Biochemist: The target is a MaoC/PaaZ C-terminal domain-containing protein from Bacillaceae, possibly just one domain of it, and the binder is an antibody Fv.

Target sequence: MSPTSMISHRLIFSKQDIRDYAEVSGDFNPIHLSEKDAKRMGFKACLVHGMLVMGRIGAVCRAQLGIEAFIKDYDIRFQAPVYVESPYELELEMEGHELSFHLYSKAGSSVIKGKTKINTSRMEDHHEW

Starting design: VH: EVQLVESGGGLVQPGGSLRLSCAASGFEDDVLGMSWVRQAPGKGLEWVATIDLDEGYIYYLDSVKGRFTISRDSSKNTLYLQMNSLRAEDTAVYYCAPPADGRFPYWGQGTLVTVSS VL: DIQMTQSPSSLSASVGDRVTITCKASQNIYDPLAWYQQKPGKAPKTLIYLSDILDTGVPSRFSGSGSGTDFTLTISSLQPEDFATYFCLQVYSFPPTFGQGTKVEIK

Computed backbone of the complex, before any changes:
């Protein structure tokens, strides 16, 4: 398998990203789209949809590491909310067949911790449709 | 070091009034809002009111709207709940609690309001 | 207003048991739901928020799951300090509303 590698990648979710995702997913909860509604429950800003964050991490993995997304089995834990228009740092580390990813806030606090396995059986699974 | 201290509870007859106070200290970040949440004896929790400390928007539970008034004295970092036209169903322990990230991470000890003849 | 219905209303379990408590929302709330623990004479304590984020200092034996209308709090191995009343809070829509609570008693 590939040798260990580590990559750092900056992530920001724009207001347009959130509007586009709301349209596709049908999740128009005001905590994602209205700062007034988010702030009255103590959110600092609008929140990014959790599934959009996961999708973006998958896209970065594919683009940065040349890894085909195979993606039934993310082991992922959110440790804090992800805010719209805030900068985050995604760290990726590959060790053999395992990809680890860790999202940090601008202040360095852990926001997401996760792992997934790199799996060539994805190609075989595709023909079983 | 976060401290929230409620006071001003007591026994009052129906139709009476009370003013609750909440003294807040020890927050390291700016507090975005303050809420009152109540719990009737042996019952569940009920949100009562919230004030947004940035733009000053105020939200009330429908059953208290027009009877309760939330306000703040920023010079003393104190939150108030003026309760008028009190009813038996207002009997509860009243907590002040700032909302943060979709929950209430800090609560005071509560102050008991009893509305009874 | 959104009503939150918890089940069961009470349960008895032994130390080491896996305990599951559910909340059902009267409409789709997607995911902004919190779980609280309350012991007699004390203010509530947050365990979980946004359905599955563990609040600071909460033991990892607590976990939350679910979305839409059905939400679950799980205690993977019940400890003596876990007997308390548990309740959920939805913050999808104003007014925020709490479930009626689930009392967990240790045999």
């Amino acid at each position: 398998m590939s040798p260990t590698s580590m990559i750092s990648h900056r992530l920001i979710f724009s207001k347009q990203d959130i509007r586009d995702y709301a349209e596709v997913s049908g999740d128009f909860n005001p905590i994602h789209l209205s700062e007034k509604d988010a702030k009255r429950m103590g959110f600092k800003a609008c929140l990014v949809h959790g599934m959009l964050v996961m999708g973006r991490i998958g896209a970065v993995c594919r683009a940065q590491l040349g890894i085909e997304a195979f993606i039934k089995d993310y082991d992922i834990r959110f440790q804090a909310p992800v805010y719209v228009e805030s900068p985050y740092e995604l760290e990726l580390e590959m060790e053999g067949h395992e990809l680890s990813f860790h999202l940090y806030s601008k202040a360095g606090s852990s926001v997401i911790k996760g792992k997934t396995k790199i799996n060539t059986s994805r190609m075989e699974d595709h023909h079983e449709w | 070091e976060v401290q929230l201290v409620e006071s001003g509870g007591g026994l009052v007859q129906p139709g009476g009034s009370l003013r609750l106070s909440c003294a807040a200290s020890g927050f390291e970040d700016d507090v975005l809002g303050m809420s009152w949440v109540r719990q009737a004896p042996g019952k569940g929790l009920e949100w009562v009111a919230t004030i947004d400390l940035d733009e000053g928007y105020i939200y009330y539970l429908d059953s208290v709207k027009g009877r309760f008034t939330i306000s703040r004295d920023s010079s003393k970092n104190t939150l108030y709940l003026q309760m008028n036209s009190l009813r038996a169903e207002d009997t509860a322990v009243y907590y002040c609690a700032p909302p943060a990230d979709g929950r209430f991470p800090y609560w005071g000890q509560g102050t008991l309001v009893t509305v009874s003849s | 207003d959104i009503q939150m219905t918890q089940s069961p209303s009470s349960l008895s379990a032994s130390v080491g048991d896996r305990v599951t408590i559910t909340c059902k929302a009267s409409q789709n709330i997607y995911d902004p739901l919190a779980w609280y623990q309350q012991k007699p004479g004390k203010a509530p304590k947050t365990l979980i928020y946004l359905s599955d984020i563990l609040d600071t200092g909460v033991p990892s034996r607590f976990s939350g799951s679910g979305s839409g209308t059905d939400f679950t709090l799980t205690i993977s191995s019940l400890q003596p300090e876990d007997f308390a009343t548990y309740f959920c809070l939805q913050v999808y829509s104003f007014p925020p509303t709490f479930g009626q609570g689930t009392k967990v008693e240790i045999k």

How does the Fv sit?

Structural biologist: Everything here is computed rather than measured, with both structures and outcomes coming from prediction. Numbering runs sequentially along each chain.

The Fv gathers around the target's Met41, a helix residue touched by both CDR3 loops. VH Asp101 hydrogen-bonds to the target's Gly42 backbone and to Tyr83, while VH Asp54 forms a salt bridge with Lys39. VL Leu50 and Ile53, in CDR-L2, cover the target's Phe43 and the stretch from Phe78 to Pro81.

Biochemist: The first round is VH P99L, in CDR-H3. What happens?

Structural biologist: The modelled interface improves, so this becomes the running best. Proline touched the target's Met41, whereas leucine reaches Gly42 too. VH Leu32 picks up the target's Lys39 and Phe43, and VL Asp31 hydrogen-bonds to Asn29, though contacts with Lys36 disappear. A longer hydrophobic side chain probably fills this space better.

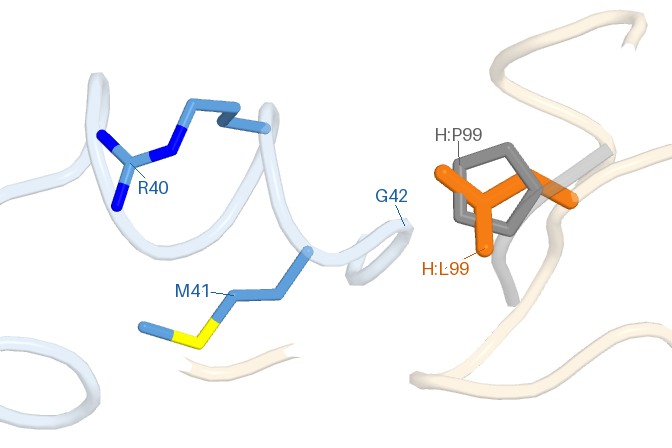
VH P99L beside the target's Arg40, Met41 and Gly42, with the old side chain gray, the new one orange and target residues blue. These views use one predicted model apiece and draw its polar contacts as dashes; the text follows the consensus of the predictions, so the two can differ.

Biochemist: What about VL P32L, in CDR-L1?

Structural biologist: That is expected to hurt, and proline stays. In the running best it rests against the target's Met41. Leucine meets Ile31 and Phe43 instead, and VL Tyr92 loses Met41 as well. The larger residue may disturb how its neighbors fit.

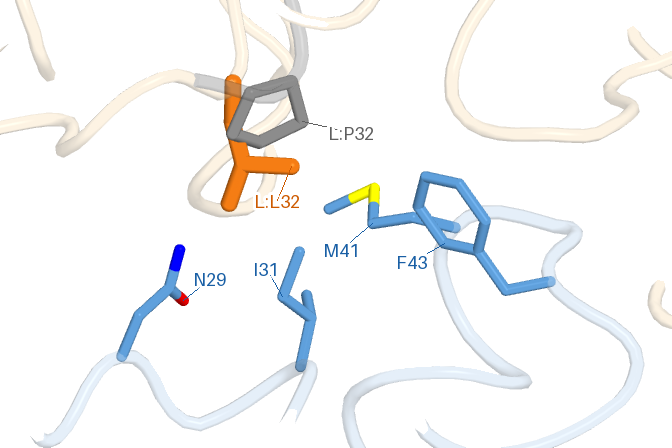
VL P32L with the target's Asn29, Ile31, Met41 and Phe43.

Biochemist: And VL F94D, in CDR-L3?

Structural biologist: It is predicted to be harmless but no improvement, so it is not kept. Phenylalanine lies against the target's Arg40, and aspartate forms a salt bridge with it. Arginine offers both a greasy stem and a charged tip, which may make this an even trade.

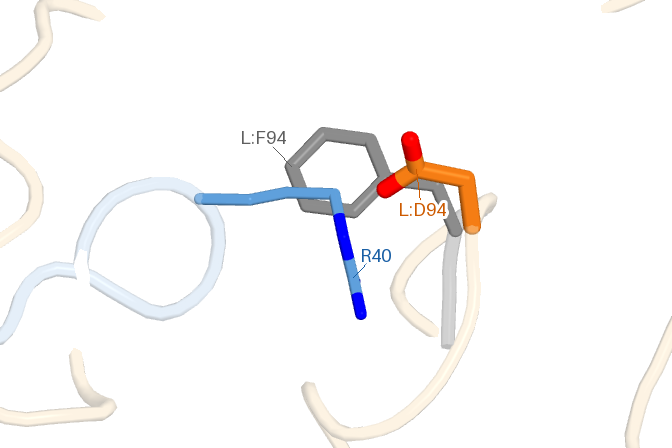
VL F94D with the target's Arg40.

Biochemist: How does VL L50A fare, in CDR-L2?

Structural biologist: It is expected to be a much weaker binder and is dropped. Leucine nestles among the target's Phe43, Leu47 and Pro81. With alanine, the complex cannot be placed reliably, so I can't describe new contacts. Presumably a methyl group is too small for that hydrophobic patch.

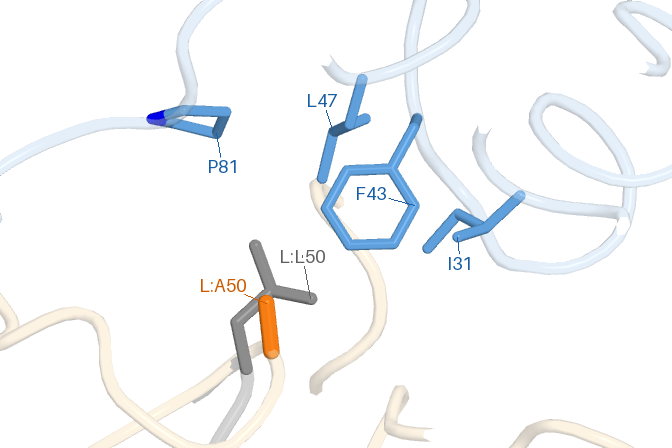
VL L50A with the target's Ile31, Phe43, Leu47 and Pro81.

Biochemist: What comes of VH D54L in CDR-H2 with VH R103T in CDR-H3?

Structural biologist: The modelled interface deteriorates sharply, and neither is kept. Leu54 still touches the target's Lys39 but cannot form the aspartate's salt bridge. Arg103 had no consistent target contact, and threonine only grazes Met41. The lost charge pair may matter, but the edits cannot be separated.

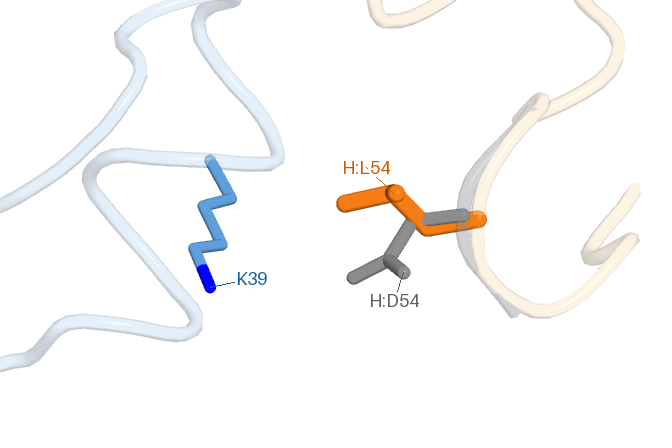
VH D54L with the target's Lys39.

Biochemist: Suppose we combine VH D101N and VL I53V?

Structural biologist: The pair is predicted to be harmful and is set aside. Asn101 preserves the aspartate's hydrogen bonds to the target's Gly42 and Tyr83 and its contact with Phe43. Val53 keeps Phe78 and Gln79 but loses Ala80 and Pro81. Shorter reach is a plausible cause, though removing the charge at 101 could also contribute.

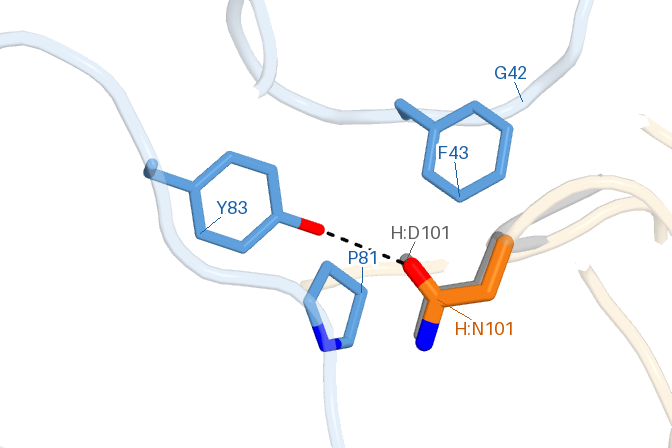
VH D101N with the target's Gly42, Phe43, Pro81 and Tyr83.

Biochemist: Back in CDR-H3, what does VH L99H do?

Structural biologist: It is expected to hurt badly, so leucine remains. Histidine keeps the target's Gly42 but gives up Met41, and VH Leu32 loses Lys39. A flat, polar ring seems to suit this spot less than an aliphatic chain.

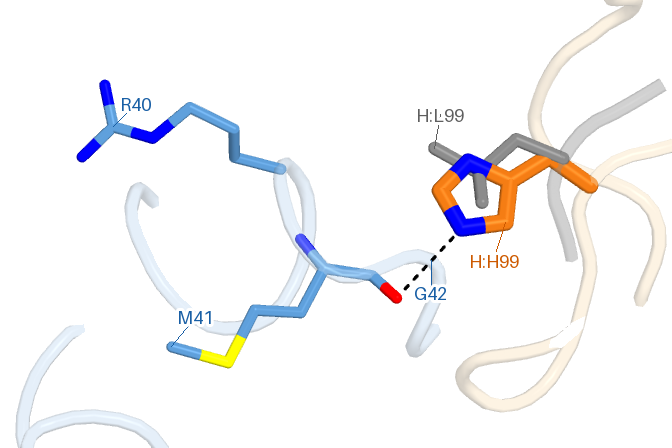
VH L99H with the target's Arg40, Met41 and Gly42.

Biochemist: And VH D54Y together with VL F94S?

Structural biologist: This variant is expected to be a weaker binder, leaving the running best unchanged. Tyr54 lies against the target's Lys39 without a salt bridge, and Ser94 hardly reaches Arg40. VH Leu99 also loses Met41. Serine offers neither phenylalanine's surface nor aspartate's charge, but either edit could be responsible.

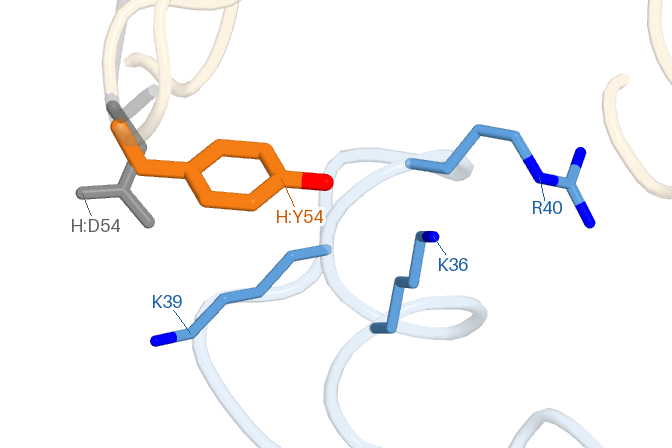
VH D54Y with the target's Lys36, Lys39 and Arg40.

Biochemist: What is the result of VH D52Y, in CDR-H2?

Structural biologist: It is predicted to be helpful and joins P99L in the running best. Aspartate made no lasting target contact. Tyrosine lies against the target's Arg40 and hydrogen-bonds to its backbone, so a larger neutral residue may use this space better. The salt bridge from VH Asp54 to Lys39 disappears, suggesting that it is dispensable in this setting.

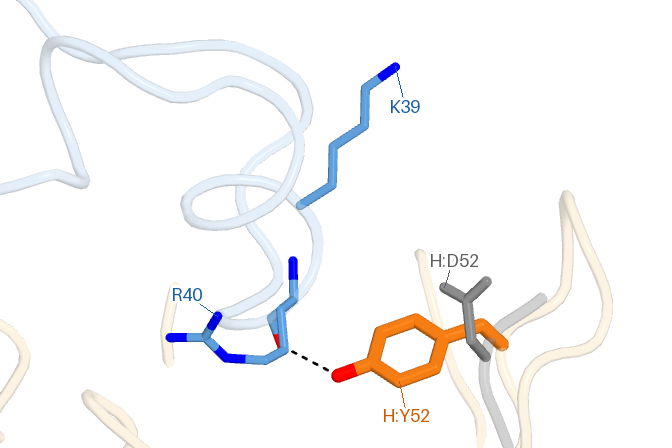
VH D52Y with the target's Lys39 and Arg40.

Biochemist: How about VL Y92D, in CDR-L3?

Structural biologist: The modelled interface deteriorates severely, and the edit is discarded. Tyrosine covers the target's Pro30 and Met41 and makes a backbone hydrogen bond with Arg40. The aspartate variant has no trustworthy placement. A short, charged side chain is probably a poor partner for those nonpolar residues.

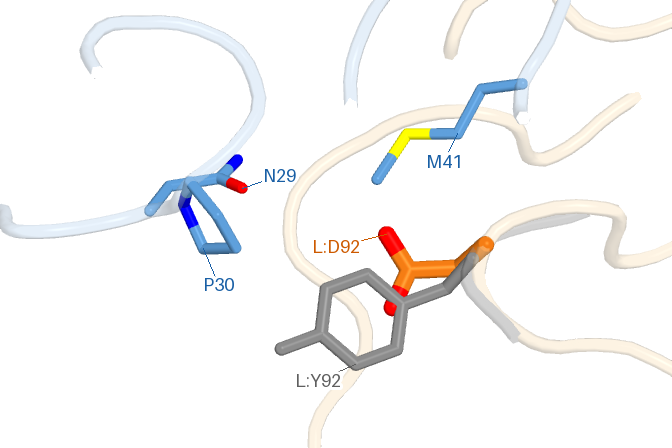
VL Y92D, laid onto the earlier design's pose, with the target's Asn29, Pro30 and Met41.

Biochemist: And VL Y92F at the same position?

Structural biologist: It is predicted to be neutral, so tyrosine stays. Phenylalanine retains the target's Pro30 and Met41 and the backbone bond with Arg40. Taken with the previous round, this suggests that the ring matters and the hydroxyl is optional.

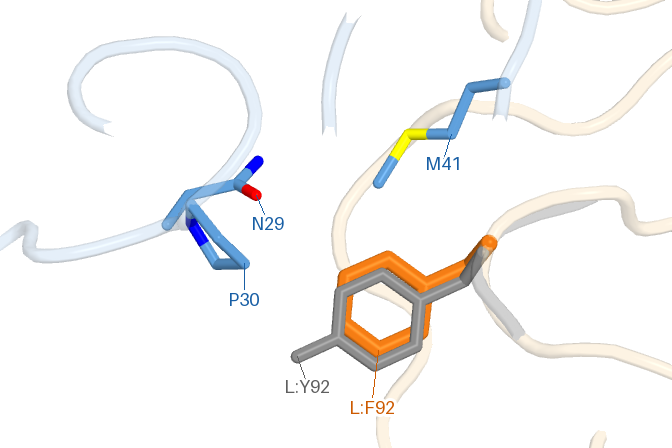
VL Y92F with the target's Asn29, Pro30 and Met41.

Biochemist: What happens with VL L54W in CDR-L2 and VL P96W in CDR-L3?

Structural biologist: Together they are expected to help, and both enter the running best. Leu54 only brushed the target's Gln79. Trp54 lies against Arg77 and forms a backbone-to-backbone hydrogen bond with Phe78, both strand residues. Pro96 had no stable target contact by this stage, and Trp96 just skims Arg40. Meanwhile, VH Gly102 shifts its backbone bond from Met41 to Gly42. Tryptophan's broad ring suits an arginine, making position 54 the likelier contributor, but neither edit is tested alone.

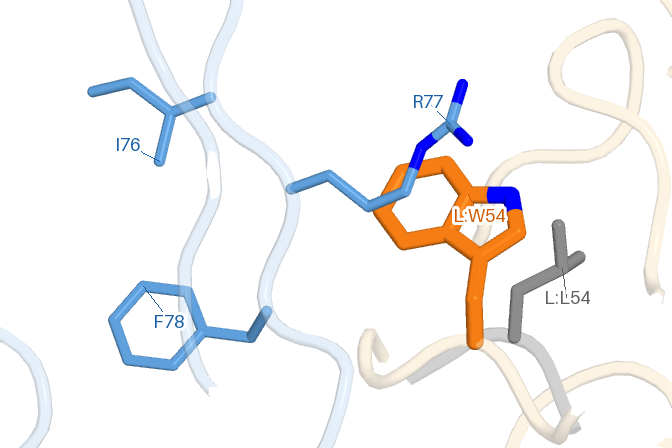
VL L54W with the target's Ile76, Arg77 and Phe78.

Biochemist: What of VH A100P in CDR-H3 with VL Y30A in CDR-L1?

Structural biologist: The combination is predicted to be harmful and is left out. Either residue at VH 100 scarcely touches the target's Gly42. VL Tyr30 covers Asn29 and Pro30, whereas alanine keeps only Asn29. VH Asp30 also loses its packing against Lys44. The missing ring may explain it, though proline could be constraining CDR-H3.

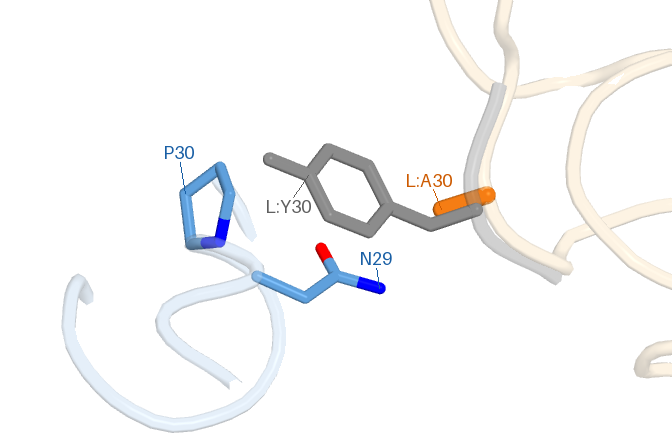
VL Y30A with the target's Asn29 and Pro30.

Biochemist: How do VH Y52H and VH L99I do together?

Structural biologist: The modelled interface holds about level, so the running best stands. His52 moves the packing and hydrogen bond from the target's Arg40 to Lys39, while Ile99 touches Gly42 as leucine does. VH Glu55 gains a salt bridge with Lys39, and VH Asp30 loses one with Lys44. Both edits look tolerable, although their effects could be cancelling.

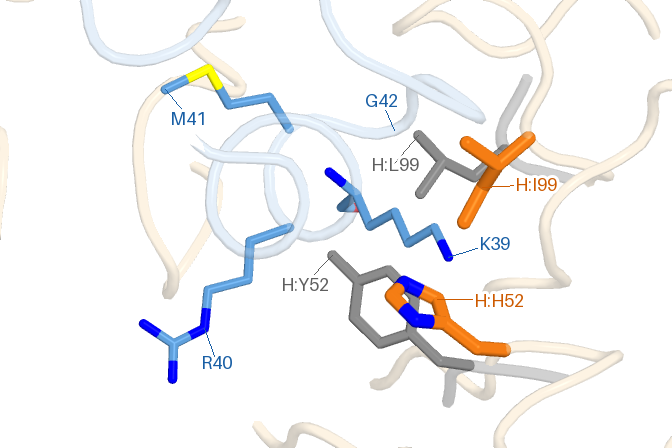
VH Y52H and VH L99I with the target's Lys39, Arg40, Met41 and Gly42.

Biochemist: And VH Y52L alone?

Structural biologist: It is expected to make little difference and is not adopted. Leucine only grazes the target's Lys39 and Arg40, without tyrosine's hydrogen bond. That bond therefore seems inessential, and the earlier gain may owe more to replacing aspartate. The contacts do not settle it.

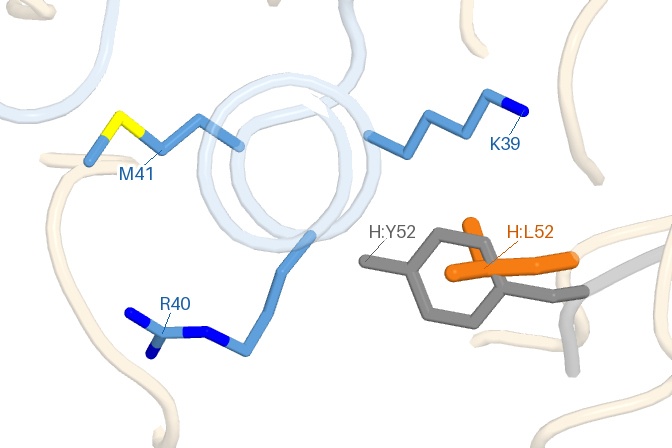
VH Y52L with the target's Lys39, Arg40 and Met41.

Biochemist: Which design comes out best overall?

Structural biologist: The one carrying VH D52Y and P99L with VL L54W and P96W. It is expected to be a much stronger binder than the start, and its interface is confidently predicted.

Final design: VH: EVQLVESGGGLVQPGGSLRLSCAASGFEDDVLGMSWVRQAPGKGLEWVATIYLDEGYIYYLDSVKGRFTISRDSSKNTLYLQMNSLRAEDTAVYYCAPLADGRFPYWGQGTLVTVSS VL: DIQMTQSPSSLSASVGDRVTITCKASQNIYDPLAWYQQKPGKAPKTLIYLSDIWDTGVPSRFSGSGSGTDFTLTISSLQPEDFATYFCLQVYSFPWTFGQGTKVEIK

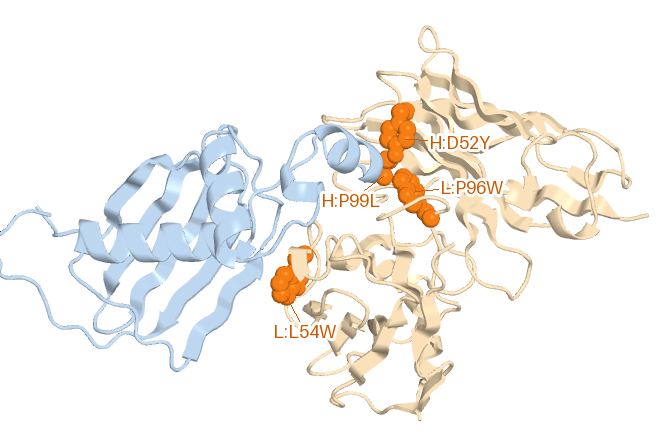
The whole final complex, with the target pale blue, the binder pale orange and side chains that differ from the start as orange spheres.

Biochemist: So what does this target want from a binder?

Structural biologist: The predictions favor hydrophobic cover for its nonpolar patches. That means an aromatic ring at VL 92 over the target's Pro30 and Met41, leucine at VL 50 against Phe43 and Leu47, proline at VL 32 beside Met41, and leucine, or perhaps isoleucine, at VH 99 by Gly42.

Evidence from paired edits is less certain, but it supports the tryptophans at VL 54 and 96, with the former against the target's Arg77. It also supports keeping VL Tyr30, VL Ile53 and VH Asp101, whose hydrogen bonds to Gly42 and Tyr83 persist in the final design.

There is more freedom around the target's Arg40, where VH 52 accepts tyrosine or leucine and VL 94 accepts phenylalanine or aspartate. Adding a salt bridge there brings no predicted gain. The clearest things to avoid are shrinking VL 50 to alanine, putting aspartate at VL 92 or histidine at VH 99, and enlarging VL 32 to leucine.